# Nanobody Substitutions Against a Nif11 Domain-Containing Protein

The target is a Nif11 domain-containing protein from Cyanobacteriota.

Target sequence: MTQQNATRLFQAVKKDQALQQKLKATADPEAFIKIAKERGYDFTTDELENEINKLSEEDLAAIVNPGWGTRRHILPR

Starting nanobody (VHH), the first reference, numbered sequentially from 1: QVQLQESGGGLVQAGGSLRLSCAASGSISIYADRTWYRQAPGKQREWVATMYYDGSTKYASSVEGRFTLSRDNAKNTVYLQMNSLKPEDTAVYYCNLESLFSEYWGQGTQVTVSS

Backbone model:
């Protein structure tokens, strides 16, 4: 497992709309990681976070469901 | 990979003020939210306030208008300014950092508000 596997995932997502749509439809970060690993992209959570830091908000929103990252533990009050 | 250190707690009289700091070190995600929770003895942990990664904030109704979040991105530090403190604000205050894939907690800092 390496940082390069997380990089390879994001490069593949740019070229594969079906993979992109499947990842974006995930309900939580565990589902995201599971789908990526099923497609042969094996990495640690820290490696994935480091690669995500390189993405713009626009690129991130194209591949990650924005609803589970920033609000999953905060309920409307 | 991320460590959180709270500071700024202490003993203060009712009506007083404290500023808590939550400093983050390590490999910090730019897409992380910073949250303050508190827990009084014998009670469940209570959400206090959140600073989202985009800089927006939300507060629990019990503290809104009295507590204010701010941040210093260069120091990876979030501050909780607590004004008009009441005895019911007495608790251990915990900082939480939640990125897209990871969650981290500090050790907590004691705030005691005497009447």
């Amino acid at each position: 497992m390496t940082q390069q596997n997380a990089t390879r995932l994001f490069q593949a997502v740019k070229k594969d709309q079906a993979l992109q749509q499947k990842l974006k439809a995930t309900a939580d970060p565990e589902a995201f990681i599971k789908i990526a690993k099923e497609r042969g992209y094996d990495f640690t959570t820290d490696e994935l976070e480091n690669e995500i830091n390189k993405l713009s908000e626009e690129d991130l929103a194209a591949i990650v469901n924005p609803g589970w990252g920033t609000r999953r533990h905060i309920l409307p009050r | 990979q991320v460590q959180l250190q709270e500071s700024g707690g202490g003993l203060v009289q009712a009506g007083g003020s404290l500023r808590l700091s939550c400093a983050a070190s390590g490999s910090i995600s730019i897409y992380a939210d910073r949250t303050w929770y508190r827990q009084a003895p014998g009670k469940q942990r209570e959400w206090v306030a959140t600073m989202y990664y985009d800089g927006s904030t939300k507060y629990a109704s019990s503290v809104e208008g009295r507590f204010t979040l701010s941040r210093d991105n260069a120091k990876n530090t979030v501050y909780l300014q607590m004004n008009s403190l009441k005895p019911e604000d007495t608790a251990v205050y915990y900082c939480n950092l939640e990125s897209l894939f990871s969650e981290y907690w500090g050790q907590g800092t004691q705030v005691t508000v005497s009447s």

All structures and binding changes described here were computed with a structure prediction model; none was measured in the laboratory.

## Glu98Gln, Ser99Gln and Phe101Lys

This triple mutant, with all its substitutions in CDR3, is predicted to be deleterious, so the starting design remained the reference. Glutamine removed the negative charge at position 98 and lengthened the polar side chain at 99, while lysine replaced an aromatic ring with a flexible positive chain at 101. Neither the reference nor the mutant was placed on the target with confidence, so the contacts cannot explain the result.

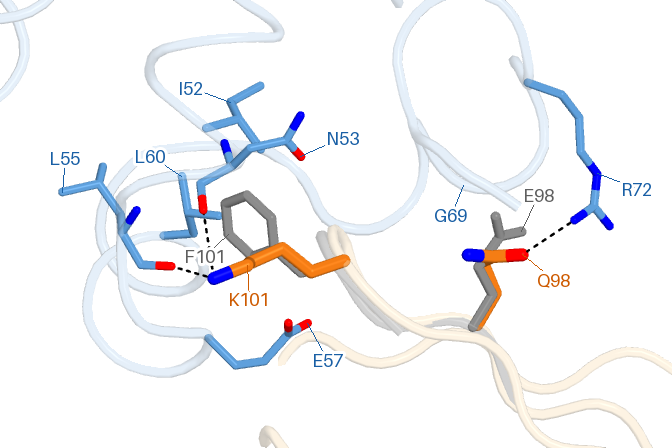
Close-up of Phe101Lys and Glu98Gln, with the old side chains (from the old binder laid onto the new pose) in gray, the new ones in orange and target residues including Asn53, Glu57 and Arg72 in blue. Throughout, dashed lines are the polar contacts of just the one model drawn; the text follows the consensus of the predictions, so the two can differ.

## Ile28Phe, Tyr31His, Glu98Val and Ser99Asp

The predicted effect of these four substitutions is negative, and the reference did not change. In CDR1, Ile28 became a larger aromatic residue and Tyr31 a smaller, more polar ring. In CDR3, position 98 lost its negative charge while position 99 gained one. Again neither placement was reliable, and no single substitution can be blamed.

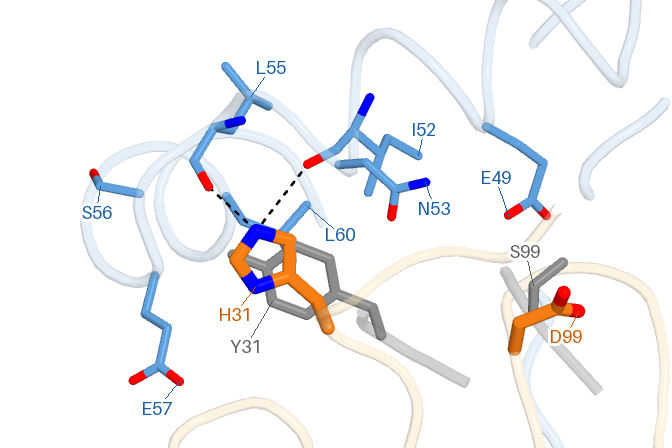
Close-up of Tyr31His and Ser99Asp, with target residues including Glu49, Asn53 and Glu57.

## Thr50Ile, Asn96Asp, Ser102Ala and Tyr104Gly

Computed binding went down for this mutant, and the starting design was kept. Thr50Ile made a CDR2 position more hydrophobic. In CDR3, Asn96Asp added a negative charge, Ser102Ala removed a hydroxyl and Tyr104Gly removed an entire aromatic side chain. With no dependable pose before or after, the contacts leave the loss unexplained.

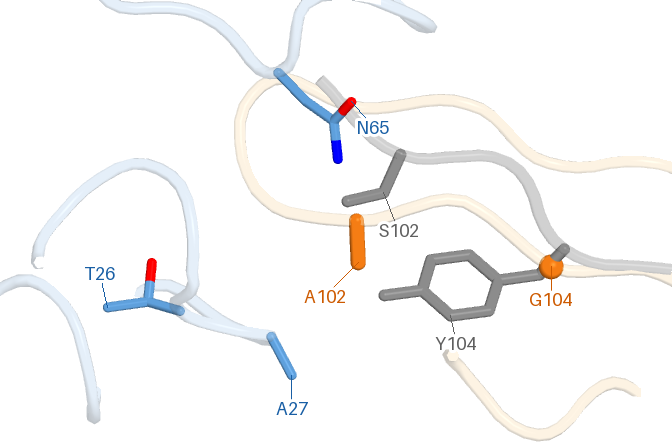
Close-up of Ser102Ala and Tyr104Gly, with the old binder laid onto the new pose and target residues Thr26, Ala27 and Asn65.

## Ser99Lys, Phe101Asn and Ser102Thr

These CDR3 substitutions are computed to be unfavorable together, leaving the reference as it was. Ser99Lys introduced a long positive chain, Phe101Asn exchanged an aromatic ring for a small polar group, and Ser102Thr added only a methyl group. The interface was still not confidently modelled in either design, so the cause stays open.

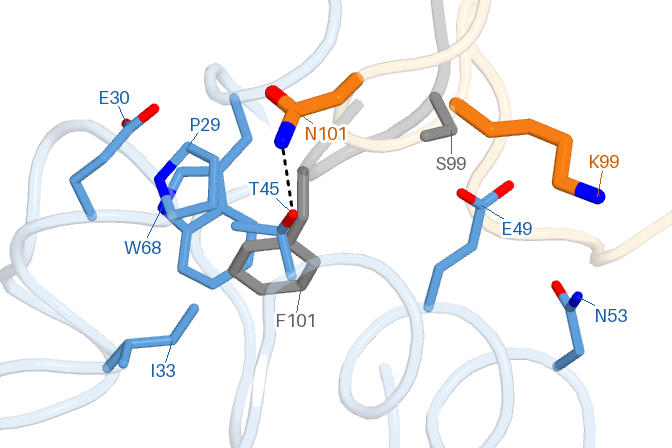
Close-up of Phe101Asn and Ser99Lys, with target residues including Pro29, Glu49 and Trp68.

## Ser29Ile, Ile30Gly, Tyr53Lys and Leu100Val

This mutant is predicted to be deleterious, and it was not carried forward. In CDR1 the substitutions moved hydrophobic bulk from position 30 to position 29. In CDR2, Tyr53Lys replaced an aromatic ring with a positive charge, and in CDR3, Leu100Val shortened a hydrophobic side chain. No trustworthy contacts were available on either side of the comparison to separate these effects.

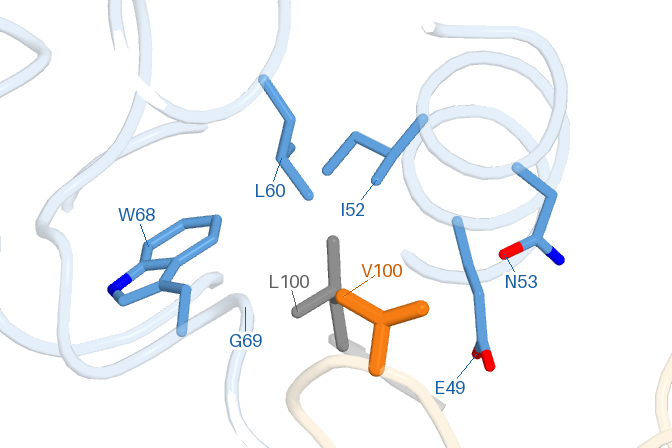
Close-up of Leu100Val, with target residues including Ile52, Leu60 and Trp68.

## Phe101Val

This single CDR3 substitution is predicted to be beneficial, and the mutant became the new reference. Phe101 had no reliably placed contacts; Val101 was modelled packing against the target's Pro29, Leu48, Glu49 and Trp68. Both side chains are hydrophobic, so the smaller size of valine may be what suits this largely nonpolar patch. Because nothing else changed, the predicted gain belongs to this substitution.

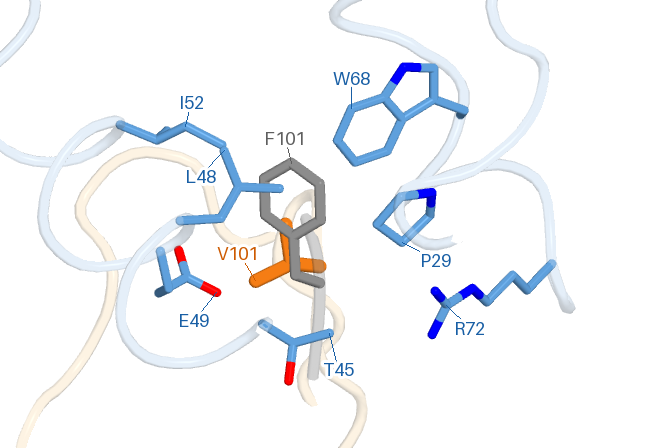
Close-up of Phe101Val, with target residues including Pro29, Leu48, Glu49 and Trp68.

## Tyr52Leu, Ser99Gly and Glu103Arg

The predicted effect is negative, and the Val101 design remained the reference. There, Tyr52 in CDR2 had made only slight contact with the target's Ile74 and Arg77, Ser99 in CDR3 had hydrogen-bonded to Glu49, and Glu103 had no lasting contact. The mutant's pose was too uncertain to assign contacts to the new residues. Glycine has no side chain with which to replace serine's hydrogen bond, which may have contributed.

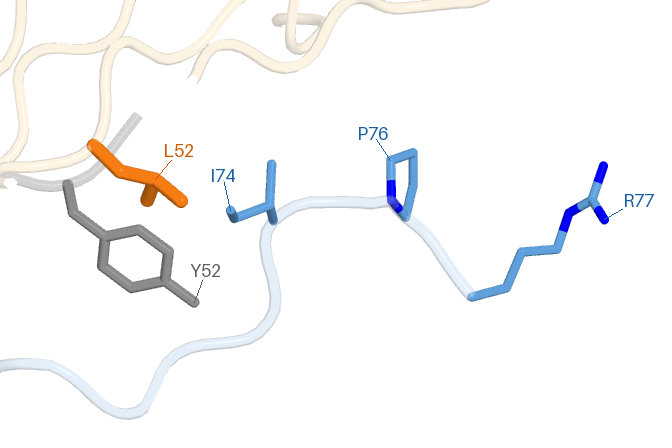
Close-up of Tyr52Leu, with target residues Ile74, Pro76 and Arg77.

## Asp33Trp, Lys58Glu, Leu100Tyr and Ser102His

Computed binding went up for this mutant, which became the new reference. In CDR3, Tyr100 kept Leu100's packing on the target's Leu60 and Trp68 and added Val64, while His102 formed a hydrogen bond to Asp46 where Ser102 had only grazed Glu49 and Arg72. In CDR2, Lys58 had packed on Arg77, whereas Glu58 made slight contact with His73. Position 33 in CDR1 had no steady contact before or after. Elsewhere, Ser29 lost a hydrogen bond to Glu49 and Val101 its packing on Trp68. The new CDR3 contacts may outweigh these losses, but the four substitutions were not separated.

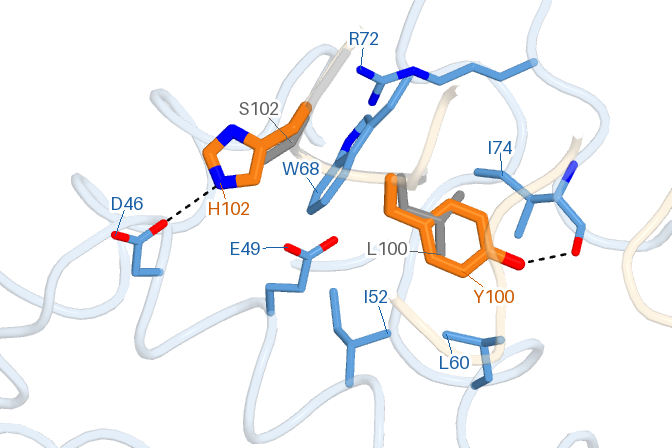
Close-up of Leu100Tyr and Ser102His, with target residues including Asp46, Glu49, Leu60 and Trp68.

## Tyr53Lys, Asp54Gln and Tyr100Trp

This mutant is computed to be unfavorable, and the reference was retained. In CDR2, Tyr53 had hydrogen-bonded to the target's Glu57 and packed on Glu57 and Pro76; Lys53 formed a salt bridge with Glu57 instead. Asp54 had packed on Arg77, while Gln54 hydrogen-bonded to Glu57. Trp100 kept Tyr100's contacts with Leu60, Val64 and Trp68 and added Phe32, Leu48 and Ile52. The contact changes do not explain the loss: a longer list of contacts did not mean better predicted binding.

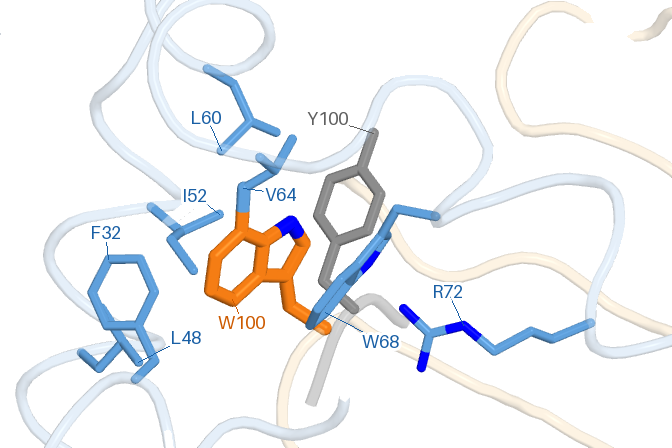
Close-up of Tyr100Trp, with target residues including Leu48, Ile52, Leu60 and Trp68.

## Ile30Val, Ser56Tyr and Ser99Gly

These substitutions are predicted to be strongly deleterious, and the reference stood. In it, Ile30 in CDR1 had packed on the target's Asn53 and hydrogen-bonded to it through its backbone, Ser56 in CDR2 had lightly touched Arg77, and Ser99 in CDR3 had hydrogen-bonded to Glu49. The mutant had no reliable placement. Loss of the serine side chain at 99 is one plausible contributor, but the other two changes cannot be excluded.

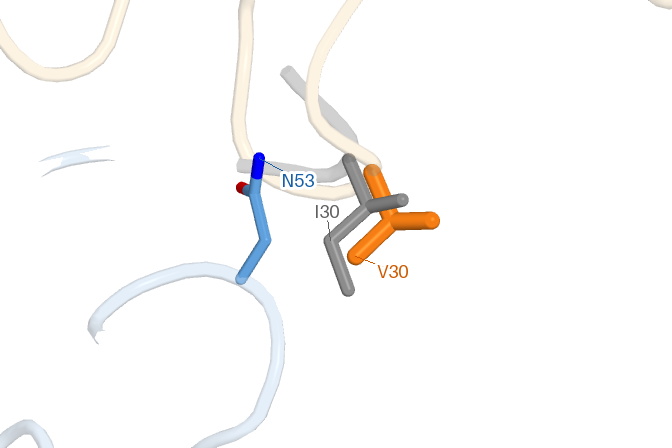
Close-up of Ile30Val, with the mutant laid onto the earlier design's pose and target residue Asn53.

## Ser29His, Tyr52Met and Ser56Tyr

The predicted effect is negative, and the mutant was set aside. In CDR1, Ser29 had packed on the target's Glu49 and hydrogen-bonded to Asn53; His29 made both kinds of contact with Glu49. In CDR2, Met52 packed on Ile74 and Tyr56 on Arg77, where the original residues had made only light contacts. Ile28, Tyr31 and Glu98 also gained contacts with Asn53, Leu55 and Arg71, respectively. However, the unchanged Tyr53 lost both its hydrogen bond to Glu57 and its packing there, which may have offset the gains.

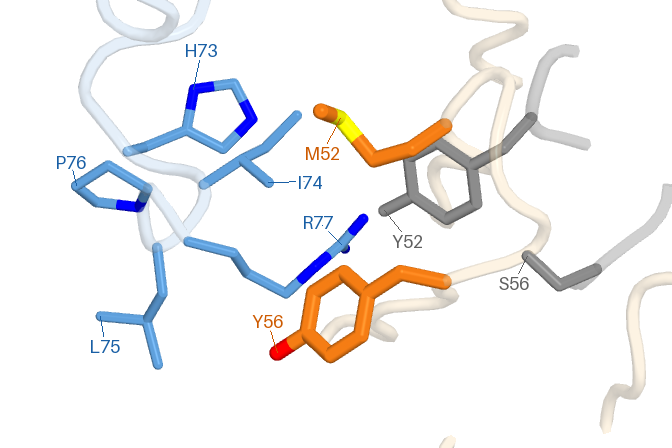
Close-up of Tyr52Met and Ser56Tyr, with target residues including His73, Ile74 and Arg77.

## Ile28Val, Tyr31Arg, Asp54Leu and Ser56Gly

This combination is predicted to be neutral, and the reference was kept. In CDR1, Tyr31 had packed on the target's Ile52, Glu57 and Leu60, with its side chain hydrogen-bonded to the backbone of Leu55. Arg31 retained the Leu55 bond and the Leu60 packing, added a bond to Ile52's backbone and formed a salt bridge with Glu57. In CDR2, Leu54 lost Asp54's packing on Arg77, and Gly56 lost a faint contact there; position 28 had no steady contact in either design. Framework residue Tyr37 gained contacts with His73 and Arg77, while Ile30 lost its backbone hydrogen bond to Asn53. These gains and losses may have balanced.

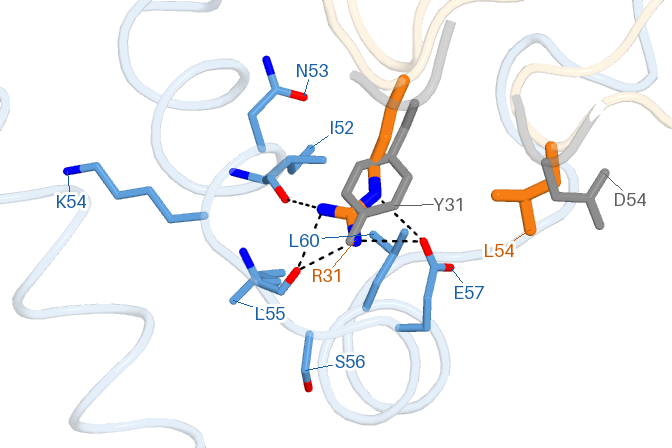
Close-up of Tyr31Arg and Asp54Leu, with target residues including Ile52, Leu55, Glu57 and Leu60.

## Ile30Pro, Tyr31Arg, Trp33Asp and His102Ser

Computed binding went down, and the reference did not change. Arg31 again formed a salt bridge with the target's Glu57. Pro30 kept the packing on Asn53 but not the backbone hydrogen bond, and Asp33 made slight contact with Arg71. In CDR3, Ser102 hydrogen-bonded to Glu49 rather than to Asp46, as His102 had. Trp47 gained packing on Ile74, and Tyr53 lost its packing on Glu57. The whole binder also shifted on the target, so the loss cannot be assigned to one residue.

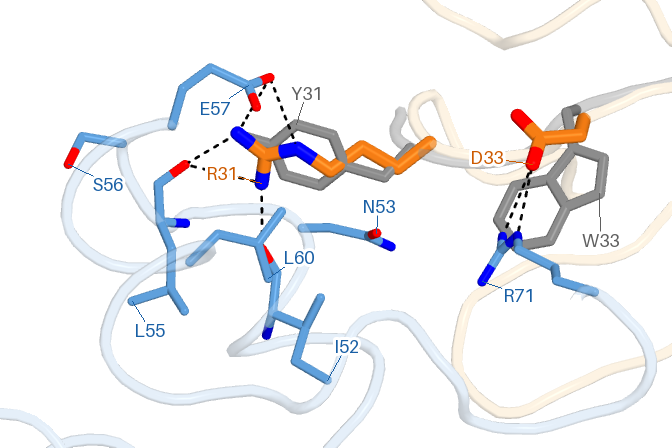
Close-up of Tyr31Arg and Trp33Asp, with target residues including Ile52, Leu55, Glu57 and Arg71.

## Ile28Val, Tyr31Lys and Tyr52Arg

This mutant is predicted to be beneficial, and it became the new reference. In CDR1, Lys31 packed on the target's Ile52, Asn53 and Leu60, kept the side-chain hydrogen bond to Leu55's backbone and formed a salt bridge with Glu57. In CDR2, Arg52 also formed a salt bridge with Glu57, although it lay near the like-charged Arg77; Tyr52 had only brushed His73 and Arg77. Glu98 gained packing on Arg71, Ile30 lost its backbone hydrogen bond to Asn53, and position 28 remained without steady contact. Two positive side chains beside an acidic residue may account for the gain, though their shares are unknown.

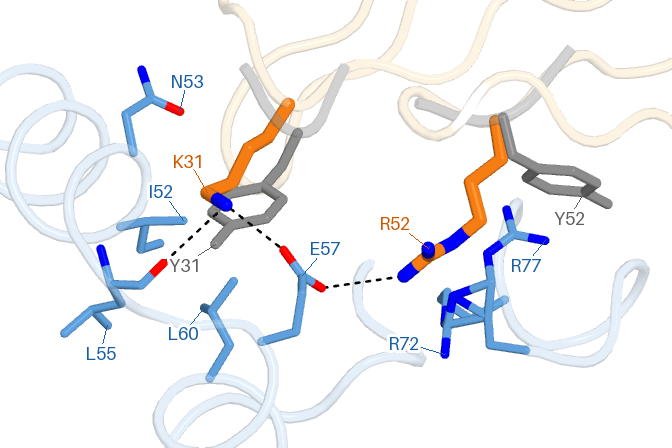
Close-up of Tyr31Lys and Tyr52Arg, with target residues including Leu55, Glu57, Leu60 and Arg77.

## Ile30Pro, Ala32Ser and Glu103Ser

These substitutions are computed to be favorable together, and the mutant replaced the reference. In CDR1, Pro30 preserved Ile30's packing on the target's Asn53, and position 32 made no steady contact before or after. In CDR3, Ser103 gave up only a slight contact between Glu103 and Thr70. The contacts do not account for the improvement.

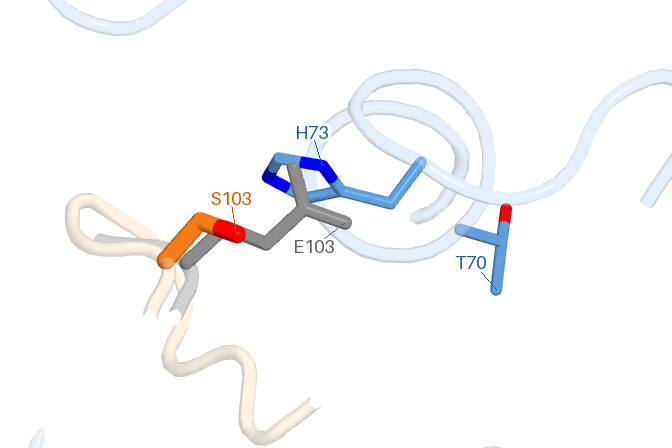
Close-up of Glu103Ser, with target residues Thr70 and His73.

## Tyr53Arg, Glu58Arg and Tyr100Trp

The predicted effect is strongly negative, and the reference was retained. In CDR2, Tyr53 had hydrogen-bonded to and packed on the target's Glu57, while Glu58 had packed on Arg77 and formed a salt bridge with it. In CDR3, Tyr100 had packed on Ile52, Leu60 and Val64. None of these contacts could be confirmed in the mutant, whose placement was uncertain. Arg58 would put like charge near Arg77, a plausible contributor, but the three changes were made together.

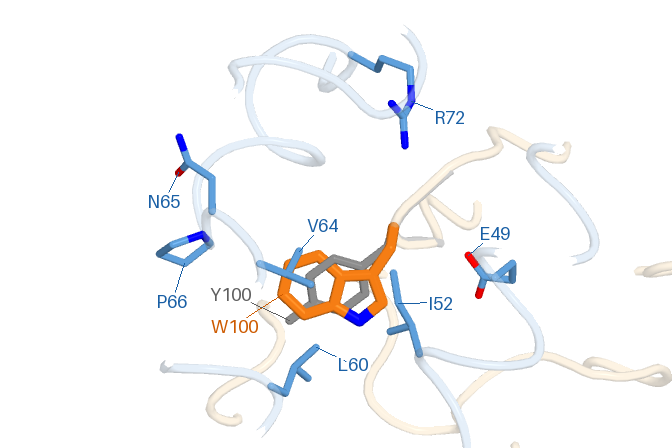
Close-up of Tyr100Trp, with target residues including Ile52, Leu60 and Val64.

## Ser29Lys, Thr50Ser and Val101Ile

This mutant is predicted to be deleterious, and it was not adopted. In CDR1, Lys29 exchanged Ser29's hydrogen bond to the target's Asn53 for one to Asn50 and packed on Glu49. In CDR2, Thr50 had packed on Ile74, but Ser50 scarcely met it, perhaps because serine lacks threonine's methyl group. In CDR3, Ile101 made the same contacts as Val101, with Pro29, Leu48 and Glu49. Lys31 gained hydrogen bonds to Asn53 and Trp47 gained packing on His73, without a net predicted benefit.

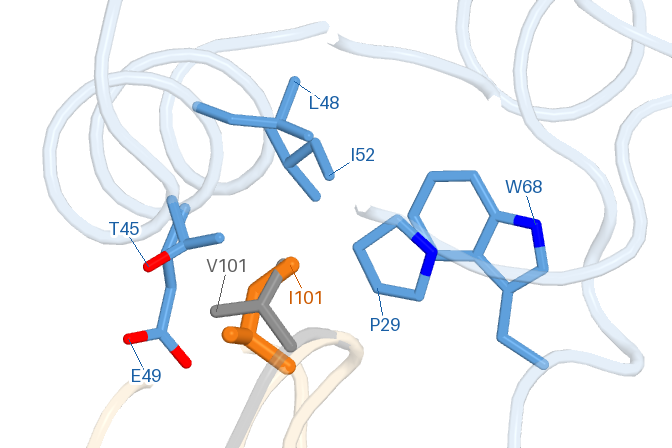
Close-up of Val101Ile, with target residues including Pro29, Leu48, Glu49 and Trp68.

## The Best Design

The best design was the mutant that introduced Ile30Pro, Ala32Ser and Glu103Ser on top of the earlier accepted substitutions. Its computed binding is far better than that of the starting nanobody, and its modelled interface is moderately confident.

Final sequence: QVQLQESGGGLVQAGGSLRLSCAASGSVSPKSWRTWYRQAPGKQREWVATMRYDGSTEYASSVEGRFTLSRDNAKNTVYLQMNSLKPEDTAVYYCNLESYVHSYWGQGTQVTVSS

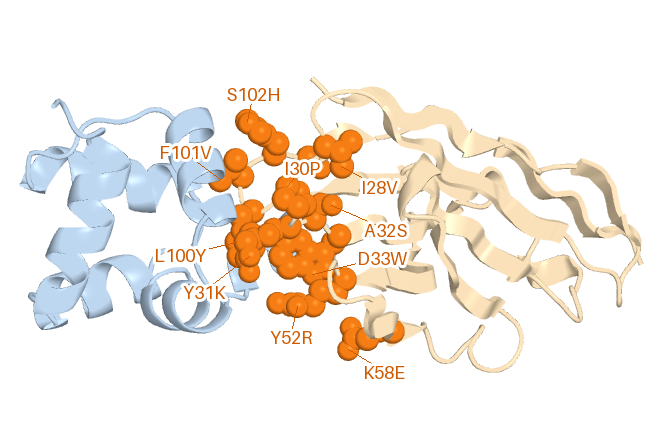
The whole final complex, with the target in pale blue, the binder in pale orange and the side chains that differ from the start as orange spheres.

## What This Target Wants from a Binder

The predictions favor a compact hydrophobic residue at position 101, against the target's Pro29, Leu48 and Glu49. Valine has the clearest support, having been tested alone; lysine, asparagine and isoleucine appeared only in losing combinations. At position 100, tyrosine packs on Ile52, Leu60 and Val64, and tryptophan is doubtful after two unfavorable combinations.

Around the target's Glu57, the favored set is Lys31, Arg52 and Tyr53, which combines positive charge with an aromatic hydrogen-bonding residue. Charge alone is not enough: Arg31 also formed a salt bridge there, in one neutral and one losing mutant. Position 58 appears to suit a negative side chain facing Arg77, and arginine there is best avoided, though it was never tested alone.

Small polar side chains suit the edges. Ser99 hydrogen-bonds to Glu49, and glycine in its place featured in two losing mutants. Ser29 bonds to Asn53, His102 bonds to Asp46, and Thr50 packs on Ile74. Most of these preferences come from combined substitutions, so they are best treated as hypotheses to test one at a time.